The starting design is a 72-residue helical minibinder, modelled against a putative PIN family toxin from a Chloroflexota toxin-antitoxin system.

Target sequence, possibly one domain of the protein: MTRAVLDTNVWIGAILRFGAAHQLYLRAEAGDYTAVASHPILHEIVRTLRAYFNLPDESTYEWWLRLVGLCDVIQVTSLLNVVERDPDDNKFIECALDGHCKYVVSQDGDLLELGSYAGIQIIKLGRFLRLLESAS

Starting binder: NEESFREIAEAMMERLSDEEFERLGERLANGLDGAADDEEEDEVFVEIINAFIRVAKRRRARRGDDDDDDDQ

Here is the predicted structure of the unmutated complex.
Amino acid sequence: MTRAVLDTNVWIGAILRFGAAHQLYLRAEAGDYTAVASHPILHEIVRTLRAYFNLPDESTYEWWLRLVGLCDVIQVTSLLNVVERDPDDNKFIECALDGHCKYVVSQDGDLLELGSYAGIQIIKLGRFLRLLESAS
Amino acid sequence: NEESFREIAEAMMERLSDEEFERLGERLANGLDGAADDEEEDEVFVEIINAFIRVAKRRRARRGDDDDDDDQ
């Protein structure tokens, strides 16, 4: 089973719009891959929805419950400094490393520029969708 | 390239009035009022989300209005 970490903004895109990012949410729900997350990632999603997009607390809580039930939520113990320009982004690599993931899915140039870390590939959401389609 | 697009998007957003920026946030929260027509269009949506959040953080920092970051 393919294991991947989706960065926070891919999740936000999935939540706010029916598009490619939302298809990644639906495919995780269907069991086509395992979406791996950590408490810092889930907390950032909730904070972002509330603070920057003013989602009602009820809707935000419903999404939190949905994601906690959907994702393999792991405890991260690794502490990395491989994304120096944006230290908050290291949590995605830490989660992927400790969660034994093959991919981190992101549209962020700073993460994408890293390319890979410890066998973990950092790829765009469209490429990940195509990989899932070809494996089905 | 993605860094160039993000930098351009951020620069454009920084020029918006507070009212214009708030309206952009409302449109993004509603998914730009529709589903994506193709994959590339939706990849751009996620990149716009990224740019918007970065600019919103800078606007909050300039106002000294970071209460939400300390609590949760």
């Amino acid at each position: 089973m393919t294991r991947a970490v989706l960065d926070t903004n891919v999740w936000i895109g999935a939540i706010l719009r029916f598009g490619a990012a939302h298809q990644l949410y639906l495919r995780a729900e269907a069991g086509d891959y395992t979406a791996v997350a950590s408490h810092p990632i889930l907390h950032e999603i909730v904070r972002t929805l509330r603070a920057y997009f003013n989602l009602p607390d009820e809707s935000t809580y419903e999404w939190w419950l949905r994601l906690v039930g959907l994702c393999d939520v792991i405890q991260v113990t690794s502490l990395l400094n491989v994304v120096e320009r944006d230290p908050d982004d290291n949590k995605f690599i830490e989660c992927a490393l400790d969660g034994h993931c093959k991919y981190v899915v992101s549209q962020d140039g700073d993460l994408l520029e890293l390319g890979s870390y410890a066998g973990i590939q950092i790829i765009k959401l469209g490429r990940f969708l195509r990989l899932l389609e070809s494996a089905s | 390239n993605e860094e160039s697009f993000r930098e351009i998007a951020e620069a454009m957003m920084e020029r918006l009035s507070d009212e214009e920026f708030e309206r952009l946030g409302e449109r993004l929260a509603n998914g730009l009022d529709g589903a994506a027509d193709d994959e590339e269009e939706d990849e751009v949506f996620v990149e716009i989300i990224n740019a918007f959040i970065r600019v919103a953080k800078r606007r909050r920092a300039r106002r000294g209005d970071d209460d939400d970051d300390d609590d949760q």

The binder's third helix lies along the target, with Phe45, Val46, Ile49 and Ile53 against a surface that includes target Asn9, Val10, Ile12, Leu16, Tyr52 and Phe53. Its second helix also meets target Phe53, while its first faces a charged patch around target Asp110. All structures and effects on binding here are a prediction model's estimates, not measurements.

Each round alters the parent sequence, meaning the best binder so far, and is judged against it.

In round 1, what does Glu43Thr + Ala56Trp do? Binder Glu43 lies against target Gln107 and Leu125 and hydrogen-bonds to the Gly126 backbone; binder Ala56 touches target Tyr52.

Result: The modelled interaction gets much weaker, and the binder has no reliable placement. Threonine may be too short to reach the backbone, or tryptophan too bulky for its site.

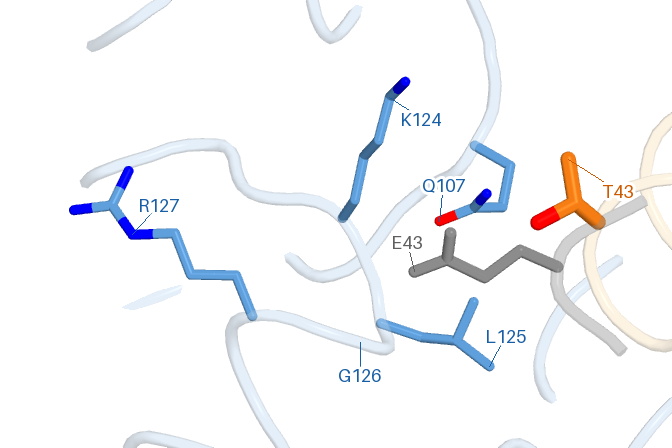
Glu43Thr near target Gln107, Leu125 and Gly126, with the old side chain gray, the new one orange and target residues blue. Throughout, dashed lines are the polar contacts of just the one model drawn; the description keeps to bonds found in a majority of the models.

How does Glu2Asp + Arg6Ser fare in round 2? Binder Glu2 forms a salt bridge with target Lys124, and binder Arg6 pairs with target Asp108 and Asp110.

Result: The calculation sees little difference. Asp2 only grazes the target and Ser6 makes no lasting contact, suggesting that these salt bridges are dispensable.

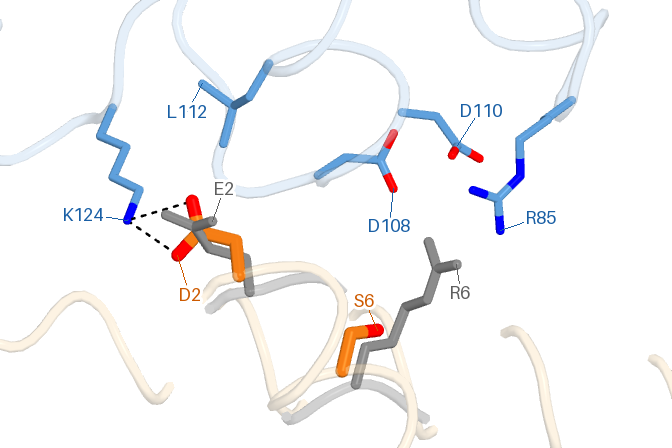
Glu2Asp and Arg6Ser with target Asp108, Asp110 and Lys124.

What follows from Leu28Ile + Phe45Ile in round 3? Binder Leu28 rests on target Phe53, and binder Phe45 covers target Gly13, Leu16 and Arg17.

Result: The pair is strongly disfavored, leaving the binder's position uncertain. A flat ring can cover the space over a glycine, which branched isoleucine may fill poorly, though this round alone cannot separate the changes.

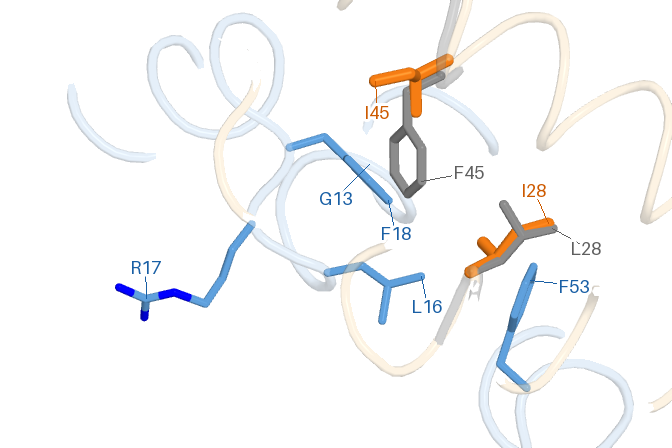
Leu28Ile and Phe45Ile with target Gly13, Leu16, Arg17 and Phe53.

Round 4 tries Glu7Arg + Leu28Ile. With binder Glu7 off the interface and Leu28 against target Phe53, what happens?

Result: The modelled interaction gets stronger, and both changes enter the parent sequence. Ile28 still meets target Phe53 and Arg7 makes no stable contact, so the contacts do not readily explain the gain. Since isoleucine is accepted at 28, Phe45Ile probably caused the loss in round 3.

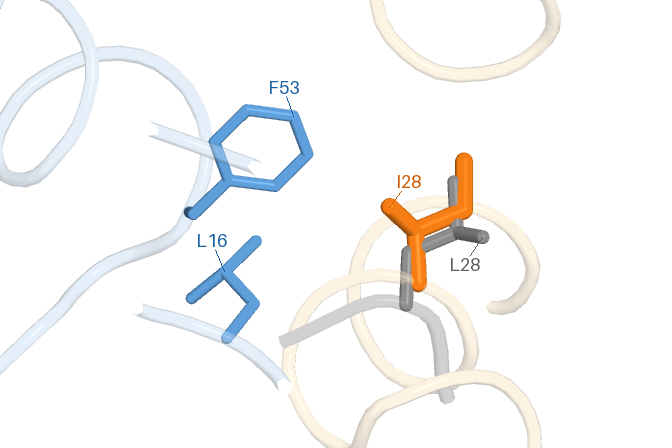
Leu28Ile beside target Leu16 and Phe53.

What is the effect of Ile49Met + Arg54Tyr in round 5? Binder Ile49 sits against target Asn9, Ile12 and Phe53; binder Arg54 forms salt bridges with target Asp86, Asp108 and Asp110.

Result: This is expected to hurt badly. Met49 keeps the same neighbors and adds target Gly13, but Tyr54 holds on to nothing. Losing a positive charge among the aspartates is a plausible cause, although methionine may also fit less well.

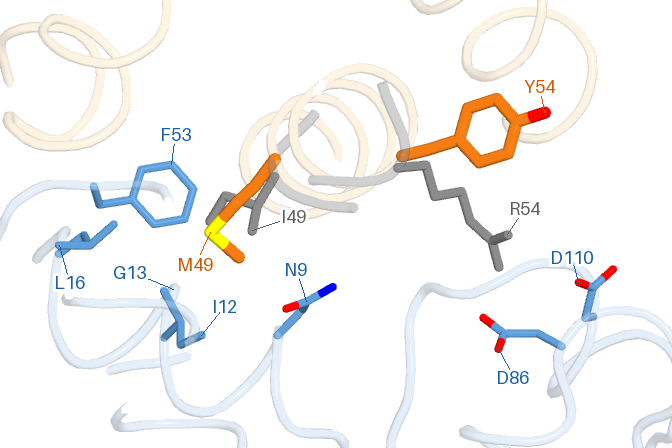
Ile49Met and Arg54Tyr with target Asn9, Ile12, Phe53, Asp86 and Asp110.

In round 6, how does Glu3Arg perform? Binder Glu3 pairs with target Arg85 but also lies near the like-charged target Asp110.

Result: The calculation favors it, and it is carried forward. Arg3 forms salt bridges with target Asp110 and Glu113. Complementing this acidic patch apparently outweighs the new repulsion from target Arg85.

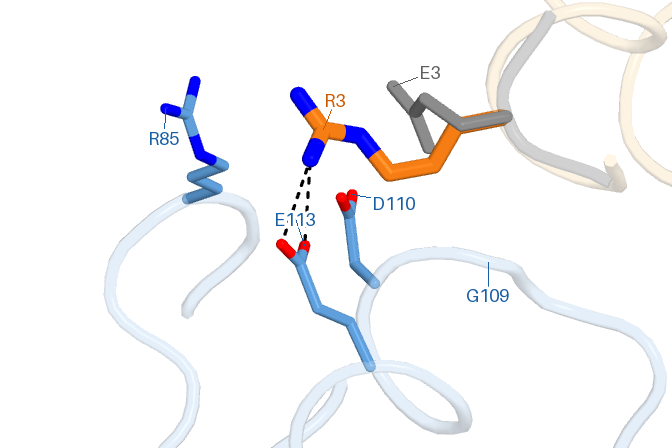
Glu3Arg among target Arg85, Asp110 and Glu113.

Round 7 adds ring hydroxyls through Phe45Tyr + Phe52Tyr. Binder Phe45 covers target Gly13, Leu16 and Arg17, and binder Phe52 meets target Phe53. How does the interface respond?

Result: The modelled interaction holds about level, so the parent sequence stays. Binder Tyr45 loses target Leu16 but keeps its other neighbors, and binder Tyr52 still meets target Phe53. The rings seem to matter more than their tips.

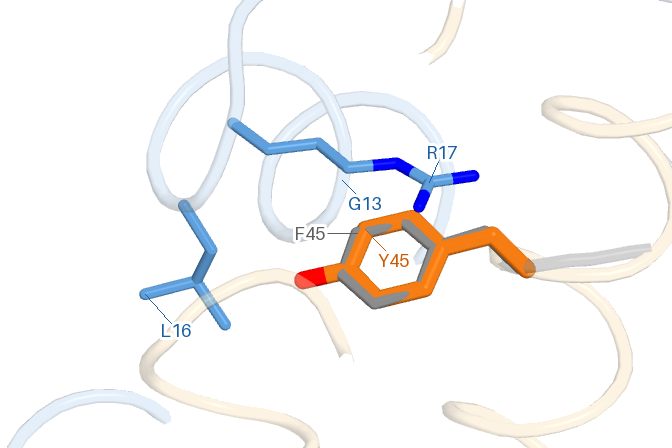
Phe45Tyr against target Gly13, Leu16 and Arg17.

What comes of Glu47Met + Asp69Ala in round 8? Binder Glu47 hydrogen-bonds to target Gln107, while Asp69, in the binder's tail, has no regular partner.

Result: The pair is expected to help and joins the parent sequence. Met47 lies against target Gln107, Ala69 stays free, and binder Asn50 gains a hydrogen bond to target Asp108. Shedding negative charge near an acidic surface may contribute, but neither change can be credited alone.

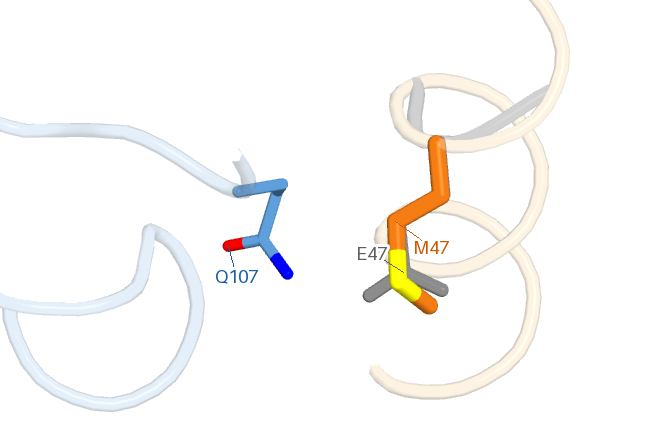
Glu47Met next to target Gln107.

Where does Glu39Val + Asp70Pro lead in round 9? Binder Glu39 touches target Gly126 and pairs with target Arg130; binder Asp70 has no settled contact.

Result: The modelled interaction strengthens, and both changes are kept. Val39 trades the salt bridge for contact with target Ala20, Pro70 remains off the interface, and binder Asn50 gains a hydrogen bond to target Asn9. Nonpolar packing may suit this edge, though the tail change could also matter.

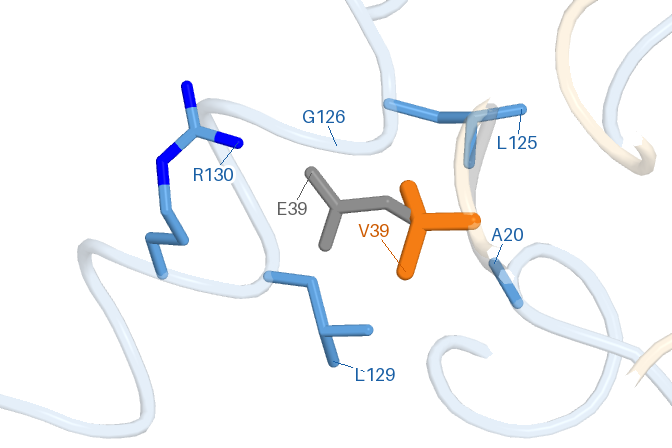
Glu39Val near target Ala20, Gly126 and Arg130.

Round 10 tests Arg6Lys + Val46Thr. Binder Arg6 pairs with target Asp108 and Asp110, and binder Val46 nestles among target Asn9, Val10, Gln107 and Leu125. What is predicted?

Result: The calculation strongly disfavors the pair. Both new residues keep their predecessors' partners, but binder Asn50 loses its bond to target Asp108. Because position 6 tolerated serine, the likelier cause is threonine's hydroxyl in an enclosed site suited to a methyl group.

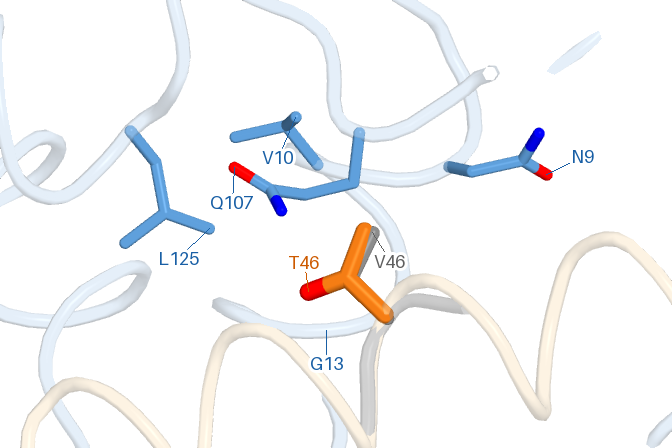
Val46Thr among target Asn9, Val10, Gln107 and Leu125.

In round 11, what does Phe52Gln do where the binder's ring meets target Phe53?

Result: The modelled interaction gets weaker. Gln52 still reaches target Phe53, but a polar amide is probably a poorer partner for that ring than phenylalanine or tyrosine.

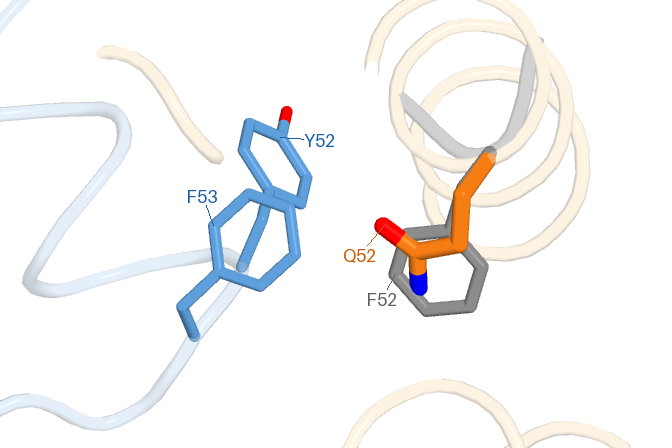
Binder Phe52Gln beside target Tyr52 and Phe53.

How does Arg6Ser fare by itself in round 12, starting from salt bridges to target Asp108 and Asp110?

Result: It is expected neither to help nor to hurt, and is not adopted. Ser6 leaves the interface, while binder Arg54 takes up both aspartates, which may compensate.

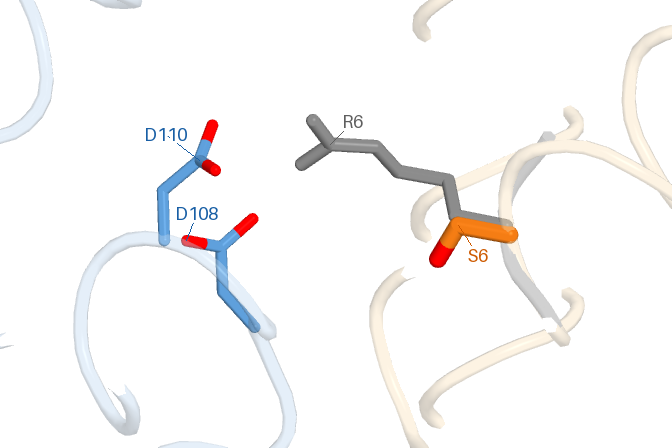
Arg6Ser opposite target Asp108 and Asp110.

What happens with Ile49Asn in round 13, at the binder position facing target Asn9, Ile12 and Phe53?

Result: The modelled interaction becomes far weaker, with no dependable binding arrangement. A smaller, polar side chain presumably cannot replace the hydrophobic packing at the center of the interface.

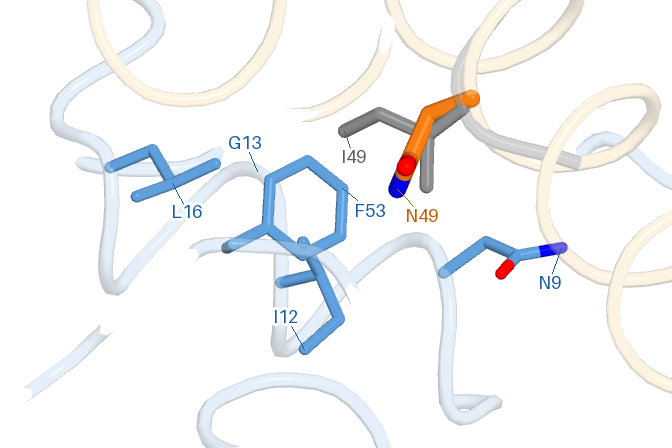
Ile49Asn with target Asn9, Ile12 and Phe53.

Round 14 combines Phe45Tyr + Asp71Val. With binder Phe45 over target Gly13, Leu16 and Arg17, and binder Asp71 free, how does the design compare?

Result: The calculation is about indifferent, and the parent sequence stands. Tyr45 again retains target Gly13 and Arg17, while Val71 just brushes target Ala51. Either ring appears to serve at 45.

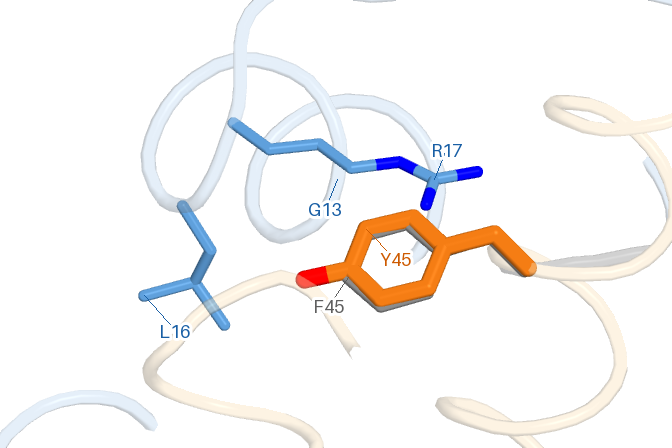
Phe45Tyr over target Gly13, Leu16 and Arg17.

What does Gly25Arg + Arg60Lys bring in round 15? Binder Gly25 scarcely reaches target Phe53; binder Arg60 rests on target Tyr52 and hydrogen-bonds to the Ala51 backbone.

Result: Predicted binding is essentially unchanged, so neither is kept. Arg25 lies along target Tyr52, Phe53 and Asn54 and bonds to the Phe53 backbone, while Lys60 lets go. Gain and loss may cancel, or both may be unimportant.

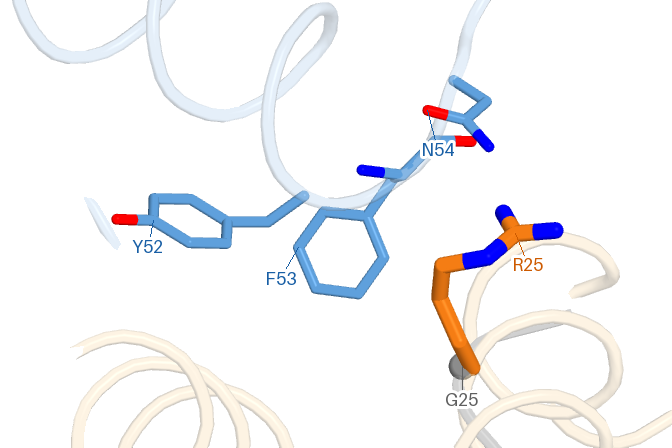
Gly25Arg alongside target Tyr52, Phe53 and Asn54.

In round 16, what is the effect of Asp71Val alone, at a tail position with no lasting target contact?

Result: The modelled interaction stays much the same, as does the parent sequence. Val71 also remains free, suggesting that removing a tail charge is not enough in itself.

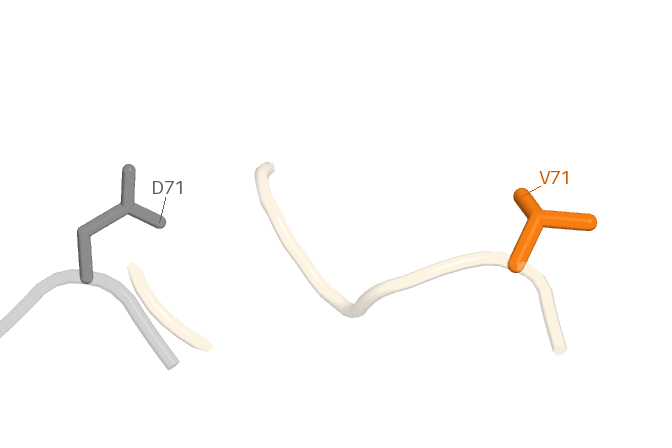
Asp71Val, with the old binder overlaid on the new pose and no target residue close enough to draw.

How does Asn50Ser + Arg60Asp turn out in round 17? Binder Asn50 hydrogen-bonds to target Asn9 and Asp108, and binder Arg60 contacts target Ala51 and Tyr52.

Result: The pair is neither favored nor disfavored, and is left behind. Ser50 keeps the bond to target Asn9, and Asp60 forms one with target Tyr52. Both sites seem to accept other polar residues.

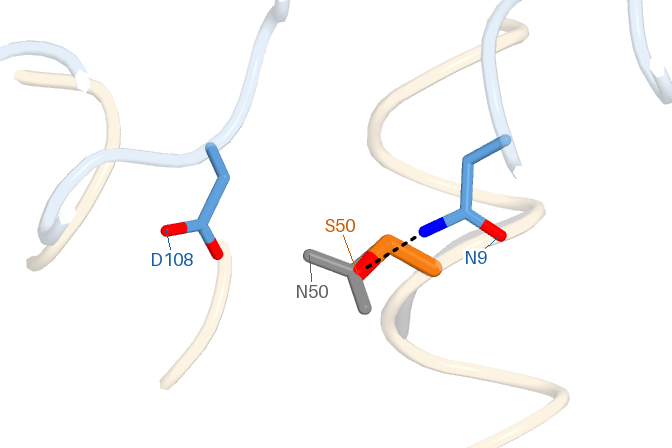
Asn50Ser near target Asn9 and Asp108.

Round 18 makes Ile28Val + Val39Ile, where binder Ile28 touches target Phe53 and binder Val39 touches target Ala20. What follows?

Result: No real shift in binding is predicted, and the parent sequence remains. Val28 keeps its partner, and Ile39 adds target Leu129. These edge positions apparently tolerate small differences in hydrophobic size.

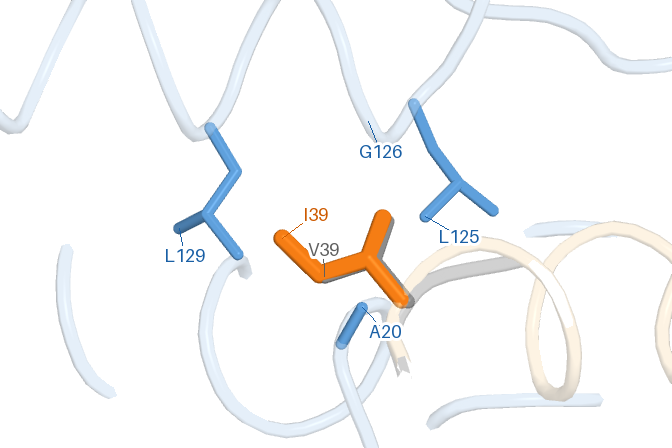
Val39Ile beside target Ala20 and Leu129.

What does Arg6Trp + Leu32Arg do in round 19? Binder Arg6 pairs with target Asp108 and Asp110, while Leu32, in a binder loop, grazes target Arg17.

Result: It is expected to hurt greatly. Trp6 finds no stable partner, binder Glu2 loses target Leu112 and Lys124, and Arg32 only brushes target Arg17. Since serine was tolerated at 6, lost salt bridges are an unlikely explanation. Tryptophan's bulk may displace the first helix, or Arg32 may bring unwelcome positive charge near target Arg17.

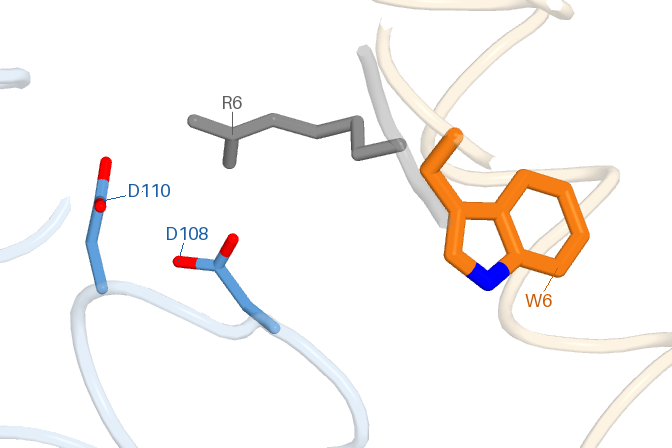
Arg6Trp facing target Asp108 and Asp110.

The best design overall comes from round 9 and carries Glu3Arg + Glu7Arg + Leu28Ile + Glu39Val + Glu47Met + Asp69Ala + Asp70Pro. The calculation favors it far above the start and places its interface with confidence.

Final binder: NERSFRRIAEAMMERLSDEEFERLGERIANGLDGAADDVEEDEVFVMIINAFIRVAKRRRARRGDDDDAPDQ

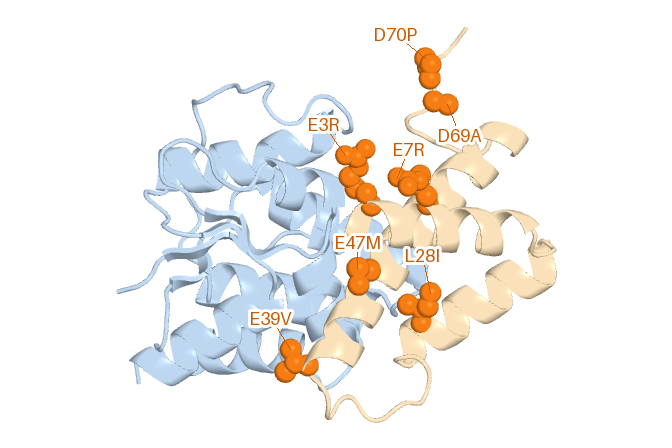
The final complex, with the target pale blue, the binder pale orange and side chains that differ from the start as orange spheres.

Against this target, the predictions favor a hydrophobic face on the binder's third helix: an aromatic ring at 45 over target Gly13 and Arg17, valine at 46 against target Val10 and Leu125, and isoleucine at 49 plus an aromatic ring at 52 against target Phe53. Polar replacements are disfavored at 49 and 52, and probably at 46.

Around this core, they favor arginine at binder position 3, facing target Asp110 and Glu113, and probably at 54, near target Asp86. Nonpolar residues at binder positions 28, 39 and 47 suit the models, though each was tested only alongside another change. Binder positions 50 and 60 accept some polar alternatives, and 6 can do without its charge. On the evidence of paired changes, the predictions also advise against shortening binder Glu43, placing tryptophan at 6 or 56, or putting arginine at 32.